Fitting an antibody Fv to a charged helical surface

The site on PTS lactose/cellobiose transporter subunit IIA from Clostridium innocuum is a largely helical surface where acidic and basic side chains lie among nonpolar ones. A binder has to cover the greasy parts without stranding a charge, and every polar group it buries must be compensated for the water it loses.

Target: MDDEIVECSMDMILNAGNARNACFQALEKMKDFSFCEAAELLEQAKQNILKSHQAHTGYMQKSIQQEQNEYCVLFAHAQDTLMTINTEINLTGYMMDIFRHYDERIRQLEAVIEKG

Starting Fv: VH: EVKLHQSGAELVNPGASVKISCKAPGYTSTVYINEWVKQRPGHGLEWIGEIFPLLGTINYNEKFKDKATFTADTSSNTAYMQLSSLTSDDSAVYYCAKGLFKYWGQGTTVTVSS VL: DIELTQSPSSMYASLGERVTITCKASQDVKGRFNWFQQKPGKSPKTLIYHATDRMDGVPSRFSGSGSGQDYSLIISSLEFEDMGIYYCLQDRYVPETFGGGTKLELK

Folding the sequences together gives this model.
Amino acid sequence: MDDEIVECSMDMILNAGNARNACFQALEKMKDFSFCEAAELLEQAKQNILKSHQAHTGYMQKSIQQEQNEYCVLFAHAQDTLMTINTEINLTGYMMDIFRHYDERIRQLEAVIEKG
Amino acid sequence: EVKLHQSGAELVNPGASVKISCKAPGYTSTVYINEWVKQRPGHGLEWIGEIFPLLGTINYNEKFKDKATFTADTSSNTAYMQLSSLTSDDSAVYYCAKGLFKYWGQGTTVTVSS
Amino acid sequence: DIELTQSPSSMYASLGERVTITCKASQDVKGRFNWFQQKPGKSPKTLIYHATDRMDGVPSRFSGSGSGQDYSLIISSLEFEDMGIYYCLQDRYVPETFGGGTKLELK
Repeated sequence: MDDEIVECSMDMILNAGNARNACFQALEKMKDFSFCEAAELLEQAKQNILKSHQAHTGYMQKSIQQEQNEYCVLFAHAQDTLMTINTEINLTGYMMDIFRHYDERIRQLEAVIEKG
Repeated sequence: EVKLHQSGAELVNPGASVKISCKAPGYTSTVYINEWVKQRPGHGLEWIGEIFPLLGTINYNEKFKDKATFTADTSSNTAYMQLSSLTSDDSAVYYCAKGLFKYWGQGTTVTVSS
Repeated sequence: DIELTQSPSSMYASLGERVTITCKASQDVKGRFNWFQQKPGKSPKTLIYHATDRMDGVPSRFSGSGSGQDYSLIISSLEFEDMGIYYCLQDRYVPETFGGGTKLELK
């Protein structure tokens, strides 16, 4: 039991961390207006956070089925990490939509101003 | 896929005028540049001009300056092109596009009777 | 007016073949260059804008290159659905002008 909850917690943290790294790279691409690359990186982040969620759900279902309800500081930290990074990914998605829309508007203004 | 809706086909007499509409769905931006394009068999594509309601600017291809007139109604997200003094050379499919050609209409066929 | 000389006017190509369509402007258009695809009976569809930027939803096998007066559209591996007519457009100078088109047919 202790080994299983520790392994699950570490798996959750690892996958959430990989998701955060991809999400950060997407934000860097958006700074250069590289929205196609940013979207690909954000999709990677979503796939990695999904793996973290699956590990969490799988352990929680097994814990309920076995009627075991132990507090583990590492697992509590893993849950907090997962939920925090999931929020970061969702917010990055909204930011990408917003900045893509503004970039489109700016491109149209530039096109008209620069037209000879 | 977002599609612009253009008004239906027109069969008209020489010397008449027609007004083509181009409506974007209500959930799309109303700040797009509106482009108008002519296509005749054997003549490829010709740019007629554009209207940008946000800035109030209009650019006409000089070839069409006395032929086409652009207007827009931002409240309905609709652009209009009026073609006047029609001749057989004006028989074509007319396309609208918005957002630097990001979105295209289905085309409006204008046929000027001989 | 800026003249766009598009080549070839028509071509046949096999599935999986790399296809290149070129367009030469009569003067420098500063990268304000677009590529469209038109399938029979349909309206045009934008593939590439600003010479190299792929429109959302356009397959990655399509790419654009070039600067100044010389521009190219490249299809890295031709697919059945890529048949149709391709047009270039410069949007730097009024009037905006199109190339003559390239009809792409399956060999």

All structures and effects on binding here are computed, not measured. HC and LC denote the binder's heavy and light chains, each numbered sequentially, and residues without a chain label belong to the target. Each variant is built on the current lead, initially the starting Fv, and compared with it.

The first mutation is F to I at HC position 52, in CDR-H2, where the ring rests against Q108, L109 and V112. Predicted affinity falls, and the variant cannot be placed reliably on the target. Isoleucine is also nonpolar, so the ring's breadth probably matters.

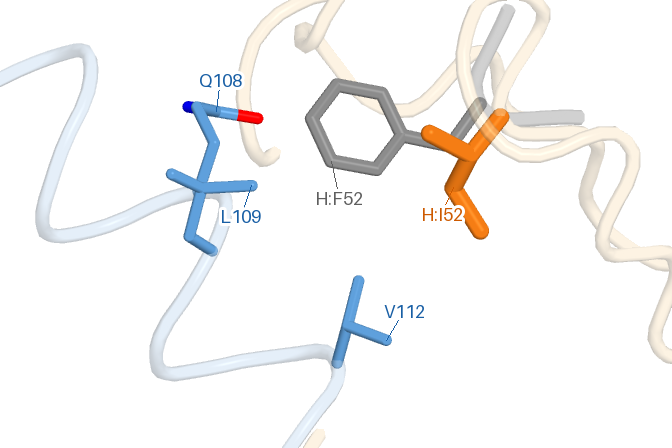
HC F to I at position 52 near Q108, L109 and V112, with the old side chain gray, the new one orange and target residues blue. Only one of the repeated predictions is pictured each time, with dashes for its possible hydrogen bonds; the text goes by what most predictions agree on, which may be fewer bonds.

In the same loop, L to P at HC position 55 replaces a leucine lying on L109 and V112. This variant is predicted to bind worse, and its pose is uncertain. Proline has less reach and may also distort the loop.

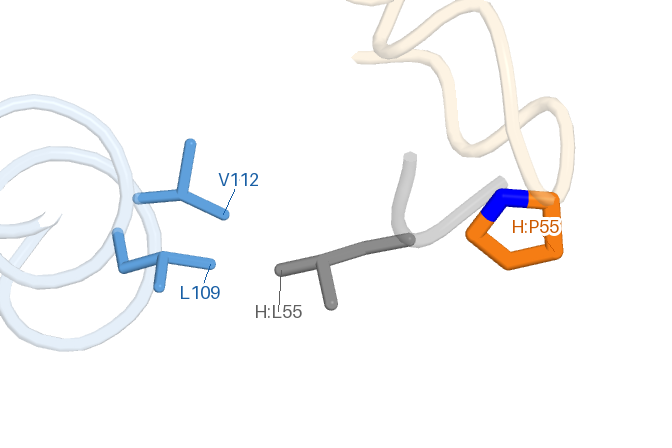
HC L to P at position 55, overlaid on the earlier pose beside L109 and V112.

L to S at HC position 55 exchanges that leucine for a small polar residue. The result is a predicted loss, again without a trustworthy pose. Since serine lacks proline's backbone restrictions, the missing hydrophobic cover is the likelier shared cause.

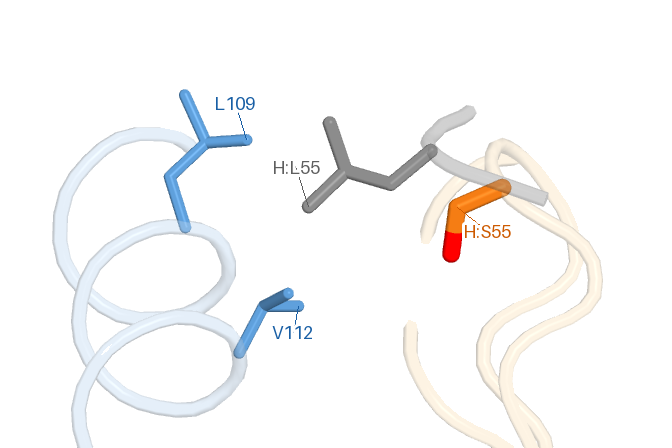
HC L to S at position 55 beside L109 and V112.

R to K at LC position 92 alters a CDR-L3 residue that hydrogen bonds to the backbones of E114 and G116. Predicted binding is essentially unchanged. Lysine keeps both bonds, suggesting that either basic residue serves.

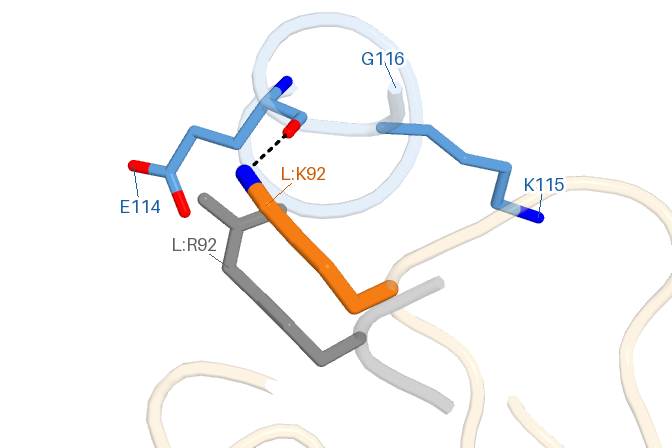
LC R to K at position 92 with E114, K115 and G116.

L to F at HC position 54 enlarges a CDR-H2 side chain touching L109. Predicted affinity holds steady. The ring meets the same leucine and finds no new partner, so its extra bulk seems to go unused.

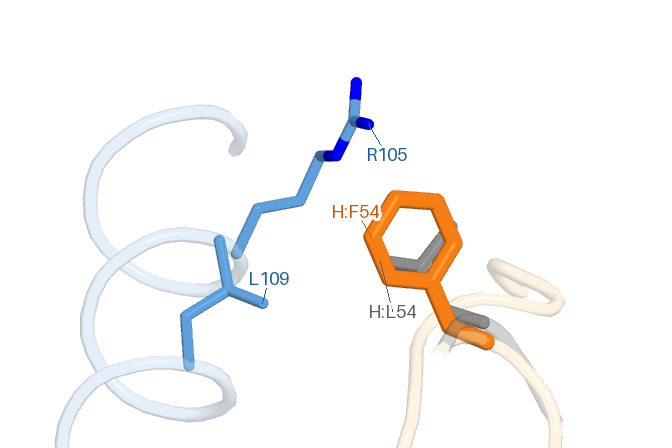
HC L to F at position 54 near R105 and L109.

One variant combines D to Q at LC position 53 with E to D at LC position 96. The original residues form salt bridges, from CDR-L2 to R107 and from CDR-L3 to K115. Together the mutations give a predicted gain, and the variant becomes the current lead. LC D96 retains the bridge to K115, while LC Q53 leaves R107 and only grazes F33 and S34. LC R54 now lies against C36 and pairs with E40, and HC T57 reaches V112. This wider footprint may explain the gain, but neither mutation can be credited alone.

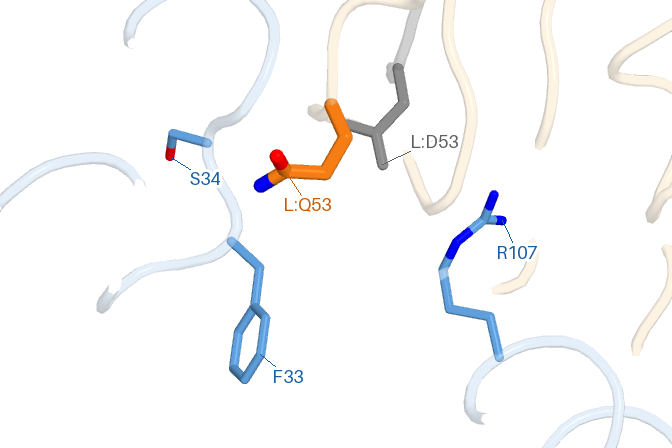
LC D to Q at position 53 with F33, S34 and R107.

D to L at LC position 56, in CDR-L2, replaces an aspartate that lies against R100 and forms a salt bridge with it. The mutation is predicted to stabilize the complex and is carried forward. Leucine still leans on R100, and LC D91 gains a backbone hydrogen bond to K115. Arginine has a hydrocarbon stem, and covering it may be worth more than a charge pair that competes with water.

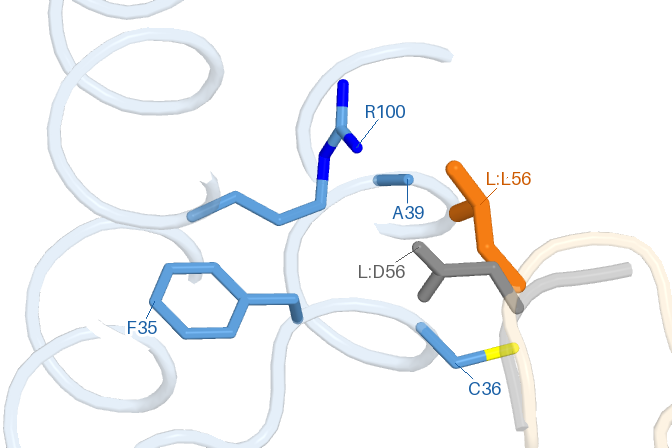
LC D to L at position 56 among F35, C36, A39 and R100.

Y to G at LC position 49 removes a framework ring that sits against R107. Predicted binding stays about level. Glycine makes no lasting contact, but LC Q53 now hydrogen bonds to R107, perhaps compensating.

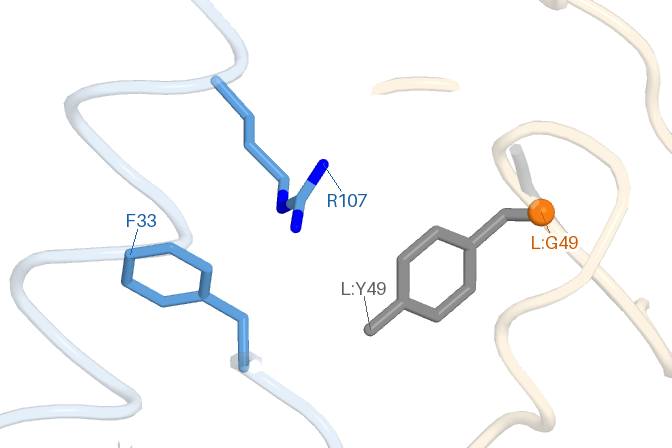
LC Y to G at position 49 near F33 and R107.

Y to Q at LC position 49 trades the same ring for an amide. Here predicted binding is reduced. As with glycine, the direct contact disappears and LC Q53 bonds to R107, though this time the bond from LC D91 to K115 also goes. Losing the ring cannot be the whole reason, and the contacts do not clearly explain the difference.

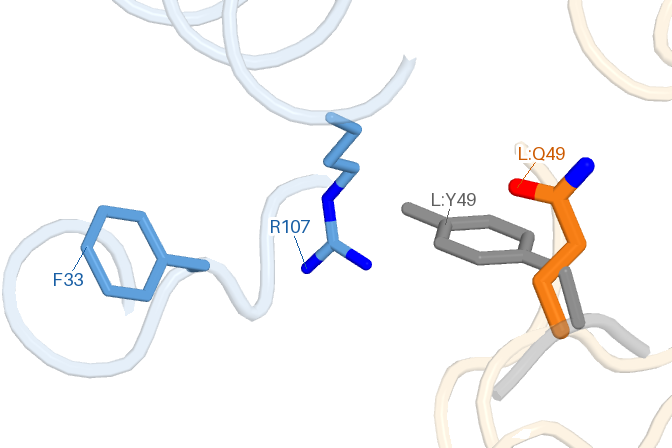
LC Y to Q at position 49 near F33 and R107.

R to Y at LC position 32 changes a CDR-L1 arginine that touches A111 and pairs with E114. There is little predicted effect. Tyrosine rests on E114 while LC R92 takes over the salt bridge, which may soften the change. Elsewhere, HC Y103 gains contact with E104, CDR-H2 loses some packing, and LC D91 releases K115.

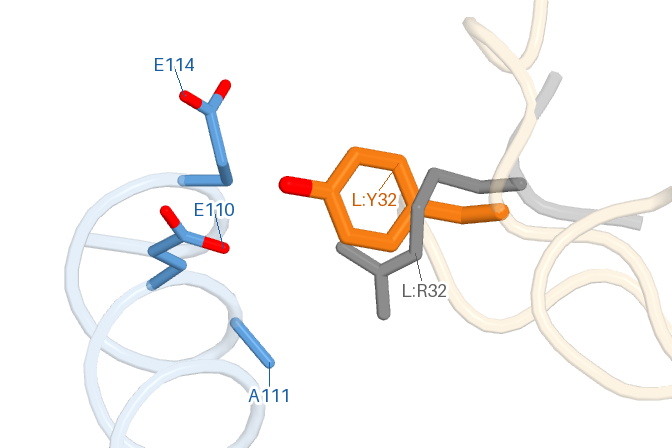
LC R to Y at position 32 with E110, A111 and E114.

L to E at HC position 100 puts a charge in CDR-H3, where leucine nestles against R107, Q108 and A111. The predicted loss is large. Glutamate touches only R107 and forms no salt bridge with it, while LC contacts to R107, K115 and G116 drop away. A poorly compensated carboxylate in this sheltered spot is the likely cost.

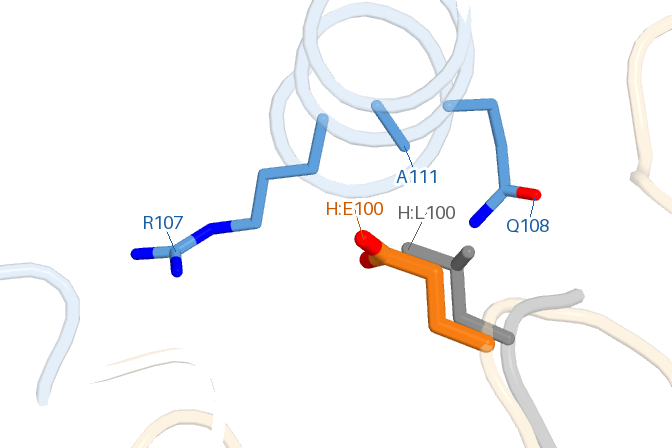
HC L to E at position 100 with R107, Q108 and A111.

D to Y at LC position 91 replaces a CDR-L3 residue whose link to the target is a backbone hydrogen bond to K115. Predicted affinity rises, making this the current lead. Tyrosine settles on A111, which LC R32 vacates. LC R54 adds a salt bridge to E37, LC L56 reaches C36 and HC Y103 meets E104, although LC Y49 leaves R107 and LC R92 lets go of G116. A ring plausibly covers alanine's methyl group well, and the distant changes suggest that the whole Fv shifts.

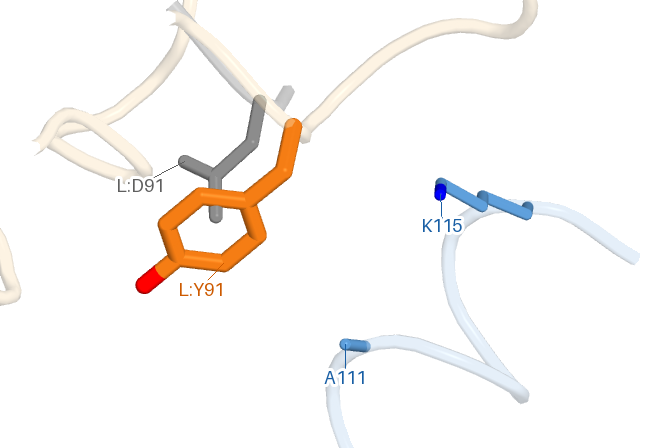
LC D to Y at position 91 near A111 and K115.

T to K at HC position 30 changes a CDR-H1 residue that only brushes H101, E104 and Q108. The variant is predicted to bind about as well. Lysine finds no stable partner and probably stays in solvent.

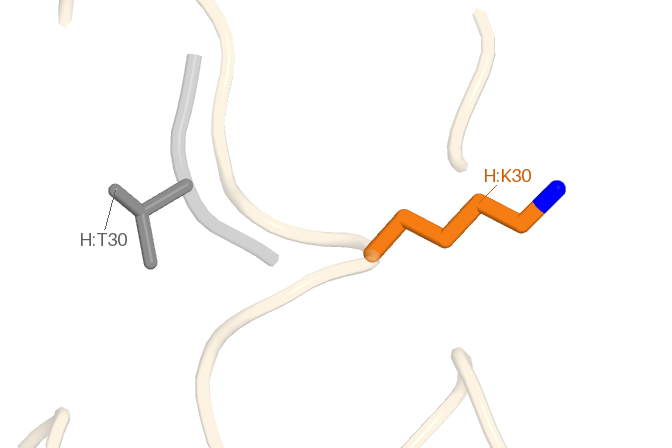
HC T to K at position 30, with the old binder overlaid on the new pose and no target residue close enough to draw.

N to E at HC position 59 adds an acid where CDR-H2 lightly touches K115. Predicted binding is unchanged. Glutamate makes no persistent contact, perhaps because HC E50 and LC D96 already engage that lysine.

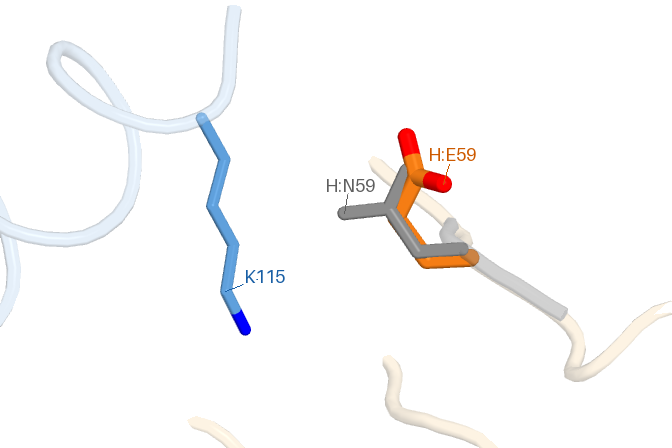
HC N to E at position 59 near K115.

L to D at LC position 56 restores the original aspartate where leucine now covers C36 and R100. This is predicted to destabilize the complex sharply. The salt bridge to R100 returns, but the C36 contact vanishes, as do those from LC R54 to E37 and HC Y103 to E104. Both directions of the swap thus point to a preference for nonpolar packing here.

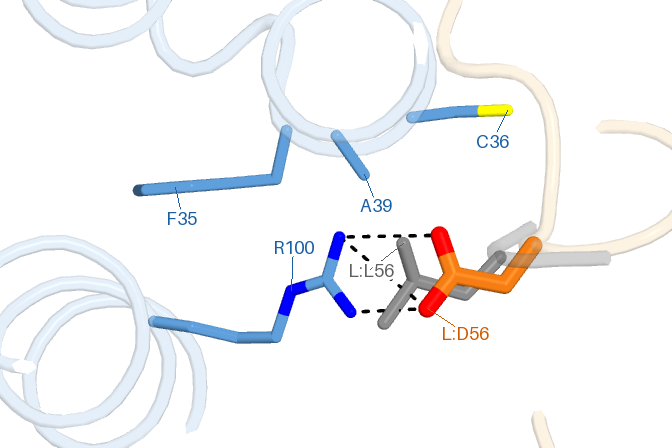
LC L to D at position 56 among F35, C36, A39 and R100.

G to N at HC position 99 adds a side chain where CDR-H3 just skims Q108. Predicted affinity hardly moves. Asparagine lies against E104 and Q108 and hydrogen bonds to the latter, but HC L55 leaves L109 and HC Y103 leaves E104, so the changes may cancel.

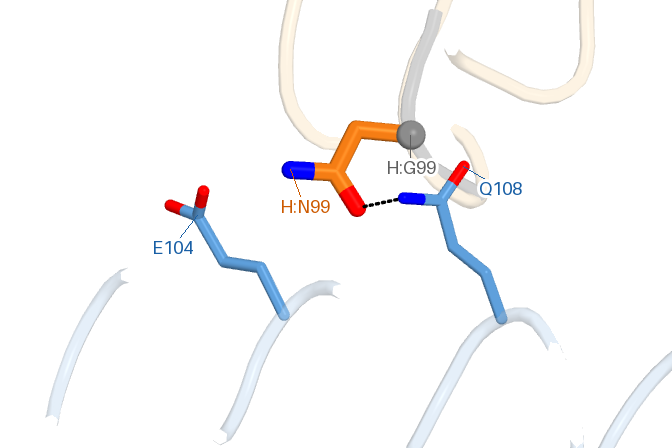
HC G to N at position 99 with E104 and Q108.

V to E at HC position 31 alters a CDR-H1 residue with a backbone hydrogen bond to Q108. Neither a gain nor a loss is predicted. That bond disappears and glutamate only grazes R105, while HC Y32 and HC K102 make contacts with E104 as HC Y103 withdraws. This edge appears able to rearrange at little cost.

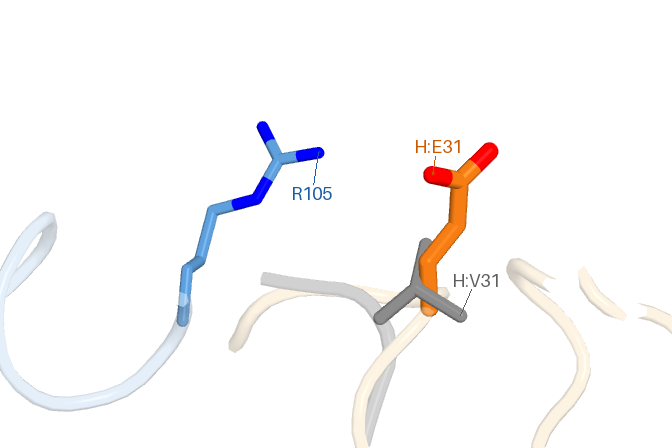
HC V to E at position 31 near R105.

The best design overall is predicted to bind far better than the starting Fv, with a confidently modelled interface. It carries D to Q at position 53, D to L at position 56, D to Y at position 91 and E to D at position 96, all in the LC.

Final Fv: VH: EVKLHQSGAELVNPGASVKISCKAPGYTSTVYINEWVKQRPGHGLEWIGEIFPLLGTINYNEKFKDKATFTADTSSNTAYMQLSSLTSDDSAVYYCAKGLFKYWGQGTTVTVSS VL: DIELTQSPSSMYASLGERVTITCKASQDVKGRFNWFQQKPGKSPKTLIYHATQRMLGVPSRFSGSGSGQDYSLIISSLEFEDMGIYYCLQYRYVPDTFGGGTKLELK

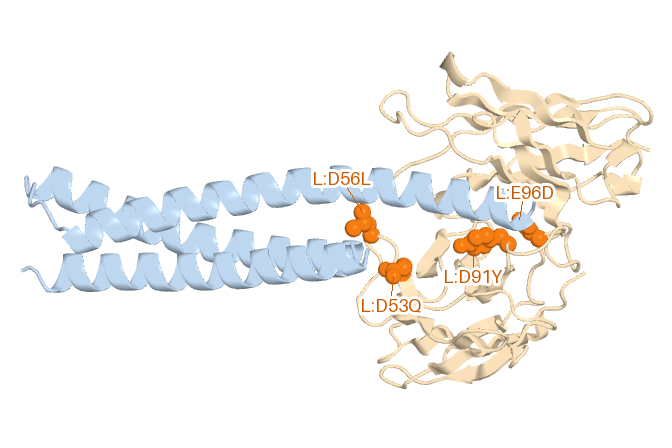
The final complex, with the target pale blue, the binder pale orange and side chains that differ from the start as orange spheres.

For this target, the predictions favor sizeable nonpolar side chains along the helix bearing Q108, L109, A111 and V112: a ring at HC position 52, leucines at HC positions 55 and 100, and tyrosine at LC position 91. They also favor leucine at LC position 56, over C36 and R100. Around this packing, the model pairs HC E50 and LC D96 with K115, HC K102 with E104, LC R32 with E114, and LC R54 with E37 and E40, although most of these charges are never removed to test their worth.

The predictions argue against shrinking HC F52 or HC L55, against glutamine at LC position 49, and most strongly against acids at HC position 100 or LC position 56, despite the arginine beside each. Charges added at HC positions 30, 31 and 59 bring no predicted benefit. On this surface, a nearby opposite charge is a poor reason to give up good nonpolar packing.